Mutating an antibody Fv against an integron cassette protein

The surface this antibody covers is mostly helical, with hydrophobic and aromatic side chains set among charged ones. It belongs to a VCH-CASS1 domain-containing integron cassette protein from an unclassified Brevundimonas. All structures and outcomes here are computed, not measured.

Target: MADEVNDLDLVDTIAVAFSKVKPPNEEELQFLQWVAVNPGGTYQEALKVRGKGDVGLLIGHLVYDRFGCFRRFVIDGQDLSSILLVKERSGPSVSYRLKAEAREGLQRAGVLASQP

Starting Fv: VH: DVQLQESGPSLVKPSQTLSLTCSVTGDSVTSDFWSWIRKFPGNRLEYMGFVATDGFVLYNPSLKSRISITRDTSKNQYYLDLNSVTTEDTATYYCANGDFDYWGQGTLVTVSA VL: DIVLTQSPATLSVTPGNSVSLSCRASQSVFRDLHWYQQKSHESPRLLIKYANELVSGIPSRFSGSGSGTDFTLSINSVETEDFGMYFCQQVLLLPFTFGGGTKLEIK

Backbone model:
Amino acid sequence: MADEVNDLDLVDTIAVAFSKVKPPNEEELQFLQWVAVNPGGTYQEALKVRGKGDVGLLIGHLVYDRFGCFRRFVIDGQDLSSILLVKERSGPSVSYRLKAEAREGLQRAGVLASQP
Amino acid sequence: DVQLQESGPSLVKPSQTLSLTCSVTGDSVTSDFWSWIRKFPGNRLEYMGFVATDGFVLYNPSLKSRISITRDTSKNQYYLDLNSVTTEDTATYYCANGDFDYWGQGTLVTVSA
Amino acid sequence: DIVLTQSPATLSVTPGNSVSLSCRASQSVFRDLHWYQQKSHESPRLLIKYANELVSGIPSRFSGSGSGTDFTLSINSVETEDFGMYFCQQVLLLPFTFGGGTKLEIK
């Protein structure tokens, strides 16, 4: 049972995906830790923190690189990144925050600091 | 159901760009993610990359900046461009859907001077 | 990249006998492994998805087993139409790598 990712709930799936399957690289880790501390941070703010590269591409890699983990949570018509992030549009701006399941799963993976 | 058909040139010269089209019928190109796979002489298969339902693309790192996958929703097609080809890019190229249950017939592309 | 090692490279069998083909992954892929058949001049044909799920329309003499790193494709009572190449593919992590293949040929 522990070797079958399809039997895990979403929280444990995220934990496994970002630990045993594929730990985040430095850029992914930086973004995840930033968005966890800055809920509602915008695309432009994330771009400033990153300094270079495509924030949208980075977000895509978080889920699509690990597609086998997340395939059964896909909802038709929804962006796959919605497994991890809530995206809100306000005019030309997009803001991000982690879903509760993603925050908890990433904490279990050792990606995010545990709550005190 | 879903049918996929590759089209494009069968012969490309070294250093040129290999450009292929996959025509999709029986489904919308926005309803699934769509892959390119190639088979080298000697029966080695290589996954090249995909375009997702929202238009997001991911590539095999081994192809680095040489590969581009795009789509045209009005024509219901998606495309492969592979830049700066060498004879090592000679292969049969396949398009396939996200679950890999539908494949095109494949198109042999030879890279030769 | 996850490396898939298929063995044997070639398997000779008399029609009517049963065979097993091996695929070993360099790290756990859980059950995220597909099996394909490819005959000369044809596209790959998906046989088994997710280690053990027989694809609709595939004969029941085909079956898959395994999880983690060790996977087996079994063909009970091989028929002449079954000769050709067999590939495994992991679908856990991009890029979705393939094994090197096993050639099933008539003995």
């Amino acid at each position: 049972m522990a070797d079958e990712v399809n039997d895990l709930d979403l929280v444990d799936t995220i934990a496994v995906a970002f630990s045993k399957v594929k730990p985040p690289n430095e850029e992914e880790l930086q973004f995840l830790q930033w968005v966890a501390v800055n809920p509602g941070g915008t695309y432009q703010e994330a771009l400033k923190v990153r300094g270079k590269g495509d924030v949208g591409l980075l977000i895509g890699h978080l889920v699509y690189d690990r597609f086998g983990c997340f395939r059964r949570f896909v909802i038709d018509g929804q962006d796959l990144s919605s497994i991890l992030l809530v995206k809100e549009r306000s005019g030309p701006s997009v803001s991000y925050r982690l879903k509760a399941e993603a925050r908890e799963g990433l904490q279990r993976a050792g990606v995010l600091a545990s709550q005190p | 159901d879903v049918q996929l058909q590759e089209s494009g040139p069968s012969l490309v010269k070294p250093s040129q760009t290999l450009s292929l089209t996959c025509s999709v019928t029986g489904d919308s190109v926005t309803s699934d993610f769509w892959s390119w796979i190639r088979k080298f002489p000697g029966n080695r298969l290589e996954y090249m990359g995909f375009v997702a339902t929202d238009g997001f693309v991911l590539y095999n790192p081994s192809l680095k900046s040489r590969i581009s996958i795009t789509r045209d929703t009005s024509k219901n097609q998606y495309y492969l461009d592979l830049n700066s080809v060498t004879t090592e890019d000679t292969a049969t190229y396949y398009c396939a859907n996200g679950d890999f249950d539908y494949w095109g017939q494949g198109t042999l592309v030879t890279v030769s001077a | 990249d996850i490396v898939l090692t298929q063995s044997p490279a070639t398997l000779s069998v008399t029609p009517g006998n049963s065979v097993s083909l091996s695929c070993r992954a360099s790290q756990s892929v859980f059950r995220d492994l597909h099996w394909y058949q490819q005959k000369s001049h044809e596209s790959p044909r998906l046989l088994i998805k997710y280690a053990n799920e027989l694809v609709s329309g595939i004969p029941s003499r085909f079956s898959g087993s395994g999880s983690g790193t060790d996977f087996t494709l079994s063909i009970n009572s091989v028929e002449t139409e079954d000769f050709g190449m067999y590939f495994c593919q992991q679908v856990l992590l991009l890029p979705f790598t393939f094994g090197g293949g096993t050639k099933l040929e008539i003995k």

Numbering runs sequentially along each chain, without an antibody numbering scheme. Each design is built on the running best and compared with it.

Design 1. Heavy-chain F50V shrinks a CDR-H2 ring that rests on target Tyr64. The mutation is predicted to be harmless, though not adopted. Val50 makes no lasting contact, but heavy-chain Asp54 gains a hydrogen bond to Tyr64 and heavy-chain Leu58 reaches target Asp65, perhaps compensating.

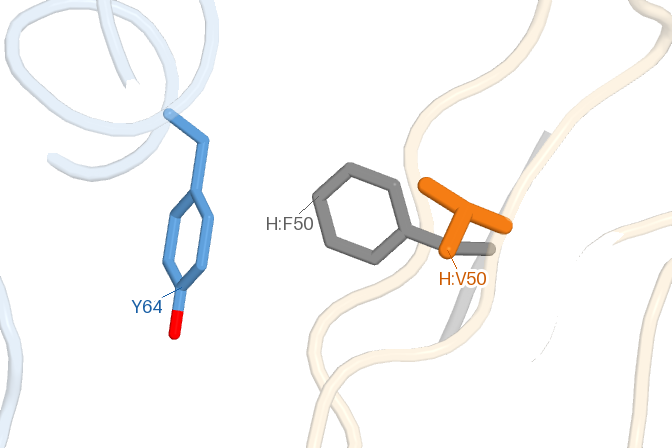
Heavy-chain F50V beside target Tyr64, with the old side chain gray, the new one orange and target residues blue. In every panel, a dashed line is a polar contact in that particular model; the description keeps to bonds found in a majority of the models.

Design 2. Heavy-chain F50L + F56Y alters the same ring and Phe56, which covers target Leu57, Gly60 and Tyr64. The pair is predicted to bind far worse, with no reliable pose. Since position 50 tolerates valine, the added hydroxyl at 56 is suspect, but leucine's different shape could also be responsible.

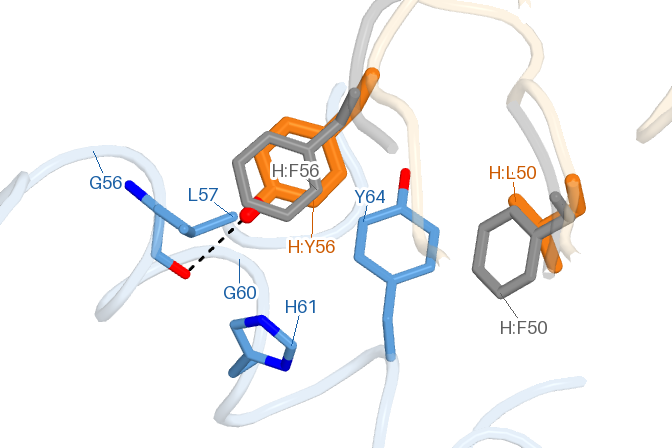
Heavy-chain F50L + F56Y with target Leu57, Gly60, His61 and Tyr64.

Design 3. Heavy-chain F50V + L58Y removes the ring against target Tyr64 and enlarges the leucine touching target His61. This is computed to be highly favorable and becomes the running best. Tyr58 keeps the His61 contact, heavy-chain Phe56 now shares it, and heavy-chain Asp54 touches and hydrogen-bonds to Tyr64. F50V alone changes little, so the gain points to Tyr58, at least alongside Val50. A flat ring probably suits the histidine better than leucine does.

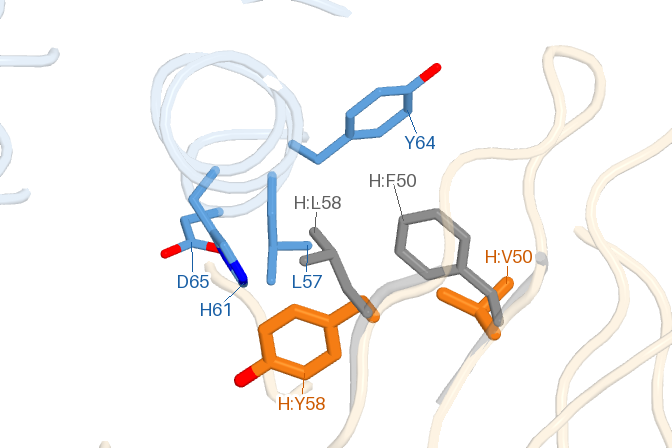
Heavy-chain F50V + L58Y with target Leu57, His61, Tyr64 and Asp65.

Design 4. Light-chain F30L + L93F changes Phe30 in CDR-L1, lying on target Val5 and Val21, and Leu93 in CDR-L3, against target Val21, Lys22 and Arg66. The exchange is predicted to be very harmful, and no dependable pose emerges. Both positions stay hydrophobic, so shape may be the problem, at either one.

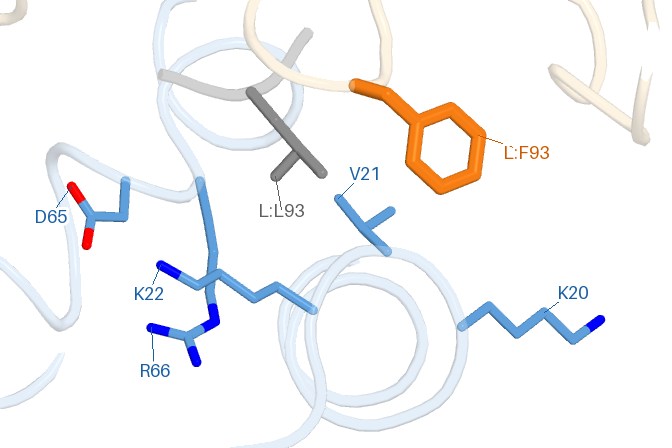
Light-chain L93F with target Val21, Lys22, Asp65 and Arg66.

Design 5. Light-chain L93E puts an acid in place of the leucine touching target Val21, Lys22 and Arg66. It is predicted to bind much worse and cannot be placed with confidence. Despite the two basic neighbors, a carboxylate may be costly beside Val21 and the target's nearby Asp65.

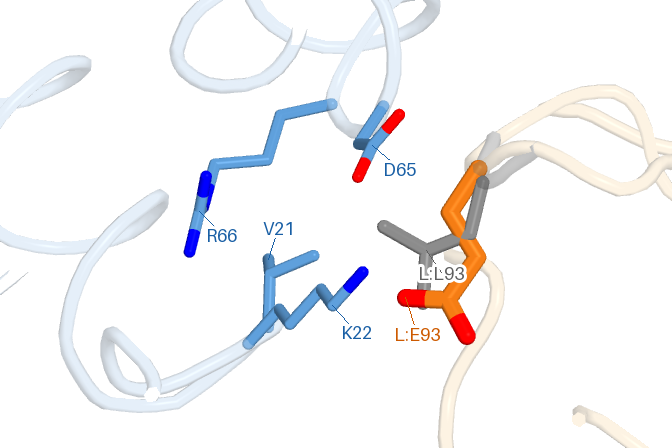
Light-chain L93E laid onto the running best's pose, with target Val21, Lys22, Asp65 and Arg66.

Design 6. Light-chain L93T shortens that same leucine against target Val21, Lys22 and Arg66. Threonine is predicted to be harmless, and the running best stands. It only grazes target Val21 and Asp65, and light-chain Phe96 loses touch with target Phe67. Leucine's packing therefore seems dispensable, and the trouble with glutamate is more likely its charge.

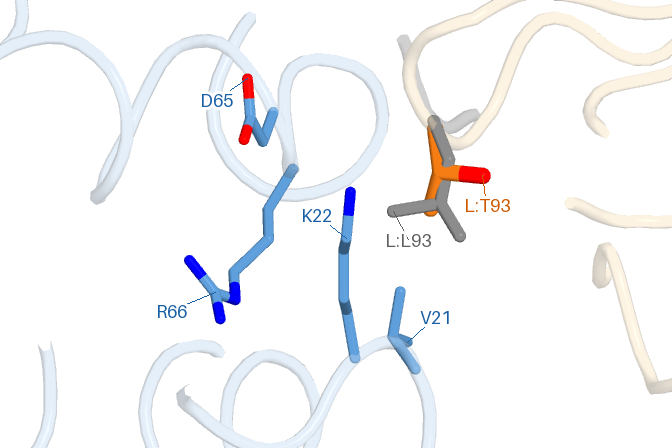
Light-chain L93T with target Val21, Lys22, Asp65 and Arg66.

Design 7. Heavy-chain F33L + light-chain F30P replaces two rings, the first on target Tyr64 and Phe67, the second on target Val5 and Val21. Together they are computed to be strongly unfavorable, leaving the pose uncertain. Lost aromatic surface could explain it, as could proline distorting CDR-L1.

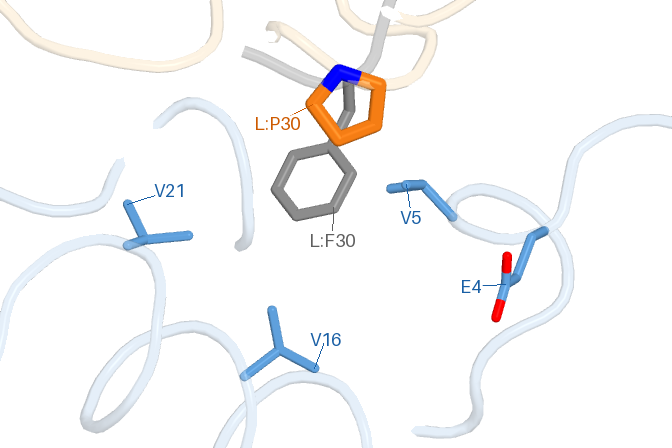
Light-chain F30P with target Glu4, Val5, Val16 and Val21.

Design 8. Heavy-chain F56S swaps out the ring spanning target Leu57, Gly60, His61 and Tyr64. This single mutation is predicted to be very harmful, with no trustworthy pose. Glycine's lack of a side chain likely leaves a hollow on the helix that phenylalanine fills and a small, polar serine cannot.

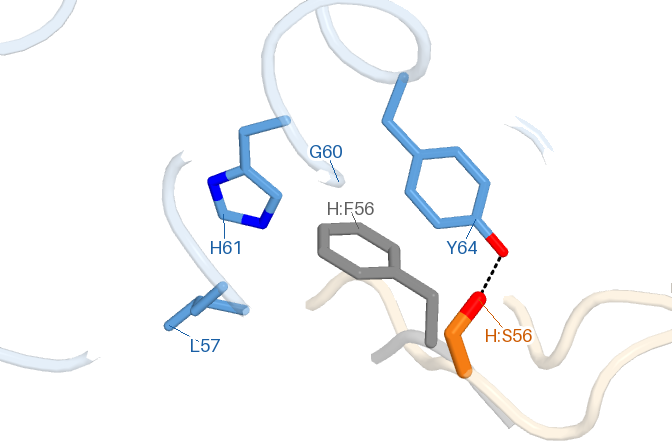
Heavy-chain F56S with target Leu57, Gly60, His61 and Tyr64.

Design 9. Heavy-chain Y58F + light-chain D32L takes the hydroxyl off the ring on target His61 and replaces an aspartate salt-bridged to target Arg71. The design is predicted to bind better and becomes the running best. Phe58 stays on His61, while Leu32 nestles against target Val5 and Gly68. Arg71 loses its contact with light-chain Tyr50 but pairs with heavy-chain Asp99. Heavy-chain Asp54 also hydrogen-bonds to the backbone of target Leu80, and light-chain Leu94 reaches target Phe67. Adding hydrophobic packing while the arginine finds another partner plausibly helps, though neither mutation is tested alone.

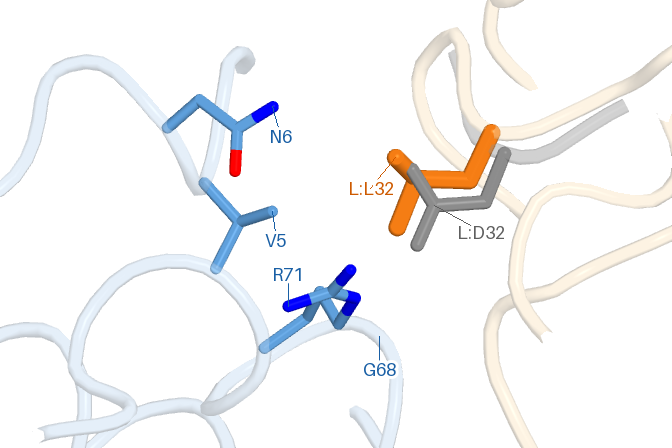
Light-chain D32L with target Val5, Asn6, Gly68 and Arg71.

Design 10. Heavy-chain F58R + light-chain F30N changes the ring on target His61 and the one now covering target Glu4, Val5, Val16 and Val21. Binding is predicted to be far worse, and no convincing pose appears. Asparagine is probably a poor cover for valines, and arginine may suit His61 less well than a ring.

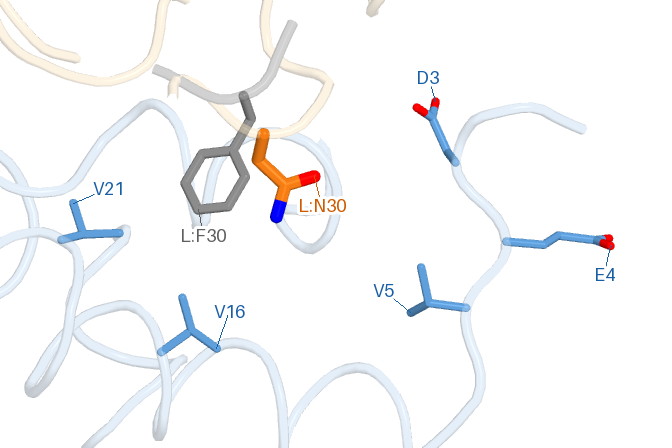
Light-chain F30N with target Glu4, Val5, Val16 and Val21.

Design 11. Light-chain F96W enlarges the ring that meets target Phe67. The mutation is computed to be highly unfavorable. Trp96 still touches Phe67, but light-chain Leu94 no longer does, Leu92 stops packing on target Gly68, and light-chain Gln27 loses a hydrogen bond to the target Val21 backbone. The bulkier indole seems to push its neighbors off the surface.

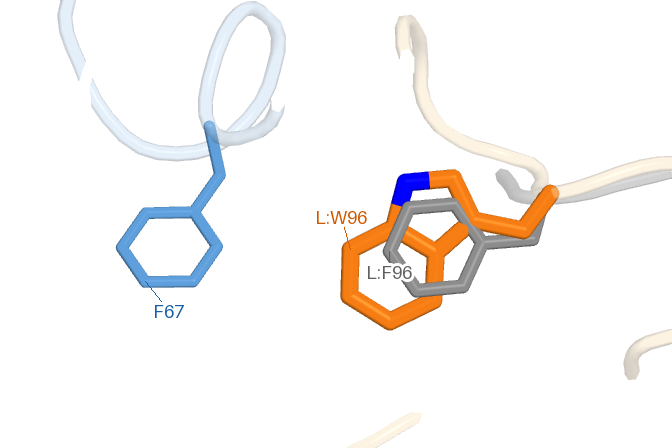
Light-chain F96W beside target Phe67.

Design 12. Light-chain F30L + F96Y alters the ring over target Glu4, Val5, Val16 and Val21 and the ring on target Phe67. This combination is predicted to bind much worse and yields no reliable pose. A hydroxyl may crowd position 96, as tryptophan apparently does, or leucine may cover the valines inadequately.

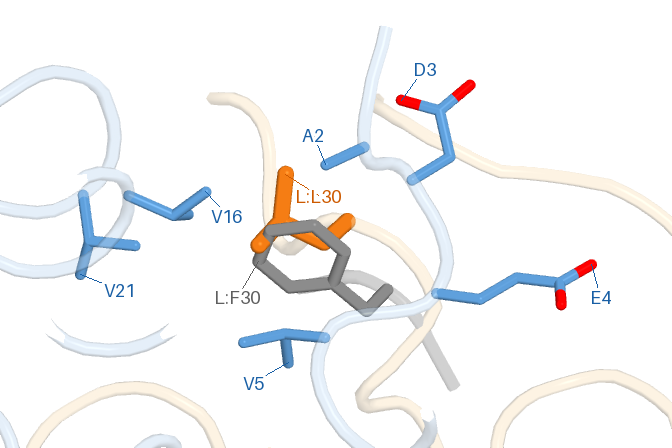
Light-chain F30L with target Glu4, Val5, Val16 and Val21.

Design 13. Light-chain L94A trims a residue that touches target Tyr64 and Phe67 and forms a backbone hydrogen bond with target Asp65. It is predicted to be helpful and becomes the running best. Ala94 gives up Phe67 but keeps the rest. In the heavy chain, Ala52 and Asp54 let go of Tyr64, while Val50 packs against it, framework Tyr47 hydrogen-bonds to it and Phe33 reaches target Leu80. The smaller side chain probably lets Tyr64 settle between the two chains.

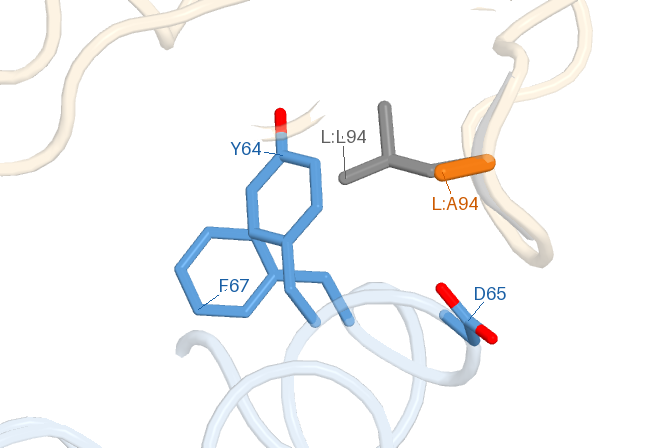
Light-chain L94A with target Tyr64, Asp65 and Phe67.

Design 14. Heavy-chain F58Y + light-chain R31K restores the hydroxyl on the ring touching target His61 and Tyr64, and replaces an arginine holding target Glu4 by a salt bridge and a backbone hydrogen bond. The pair is predicted to be harmless and is not kept. Tyr58 has the same partners, Lys31 merely touches Glu4, and light-chain Leu92 loses a backbone hydrogen bond to target Phe67. Unless the effects cancel, neither the hydroxyl nor this salt bridge seems to matter much.

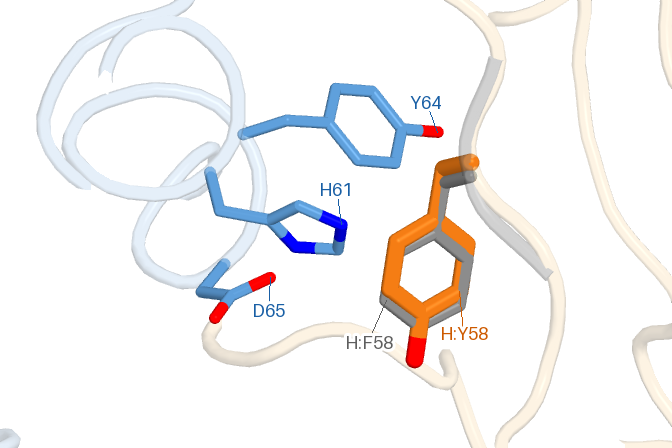
Heavy-chain F58Y with target His61, Tyr64 and Asp65.

Design 15. Heavy-chain D54I + light-chain L92V changes an aspartate that sits near the like charge of target Asp79 and hydrogen-bonds to the target Leu80 backbone. It also shortens a leucine that packs on target Val21 and Gly68 and bonds backbone to backbone with Phe67 and Gly68. The design is predicted to bind worse. Ile54 still touches Asp79 but loses the hydrogen bond, and Val92 keeps only the Val21 packing and the Gly68 bond. These losses apparently outweigh any relief from charge repulsion.

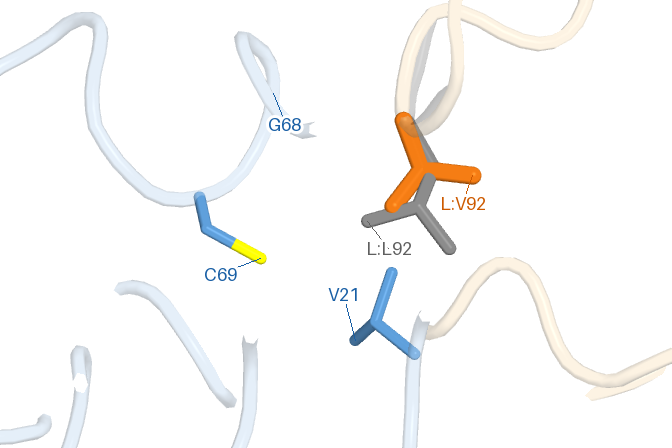
Light-chain L92V with target Val21, Gly68 and Cys69.

The best overall is design 13, carrying heavy-chain F50V + L58F and light-chain D32L + L94A. It has a confidently modelled interface and is predicted to bind far better than the start.

Final Fv: VH: DVQLQESGPSLVKPSQTLSLTCSVTGDSVTSDFWSWIRKFPGNRLEYMGVVATDGFVFYNPSLKSRISITRDTSKNQYYLDLNSVTTEDTATYYCANGDFDYWGQGTLVTVSA VL: DIVLTQSPATLSVTPGNSVSLSCRASQSVFRLLHWYQQKSHESPRLLIKYANELVSGIPSRFSGSGSGTDFTLSINSVETEDFGMYFCQQVLLAPFTFGGGTKLEIK

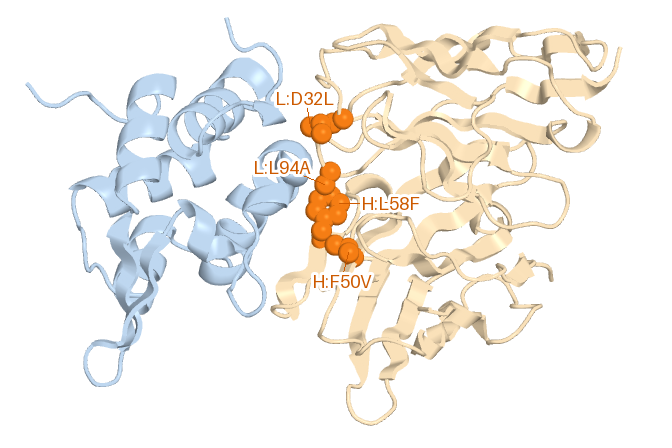
The final complex, with the target pale blue, the binder pale orange and side chains that differ from the start as orange spheres.

Against this target, the predictions favor aromatic cover for the helix from Leu57 to Tyr64: phenylalanine at heavy-chain 56, and phenylalanine or tyrosine at heavy-chain 58. Near target Tyr64 they favor alanine at light-chain 94 and accept valine at heavy-chain 50. Target Phe67 is best met by phenylalanine at light-chain 96. Phenylalanines at heavy-chain 33 and light-chain 30 also look worth keeping, although they are only ever changed alongside other mutations.

The favored design also places light-chain Leu32 on target Val5 and Gly68, pairs heavy-chain Asp99 with target Arg71, and runs the CDR-L3 backbone along target Asp65 to Gly68. The predictions argue against serine at heavy-chain 56, glutamate at light-chain 93, tryptophan at light-chain 96, and giving up heavy-chain Asp54 and light-chain Leu92 together.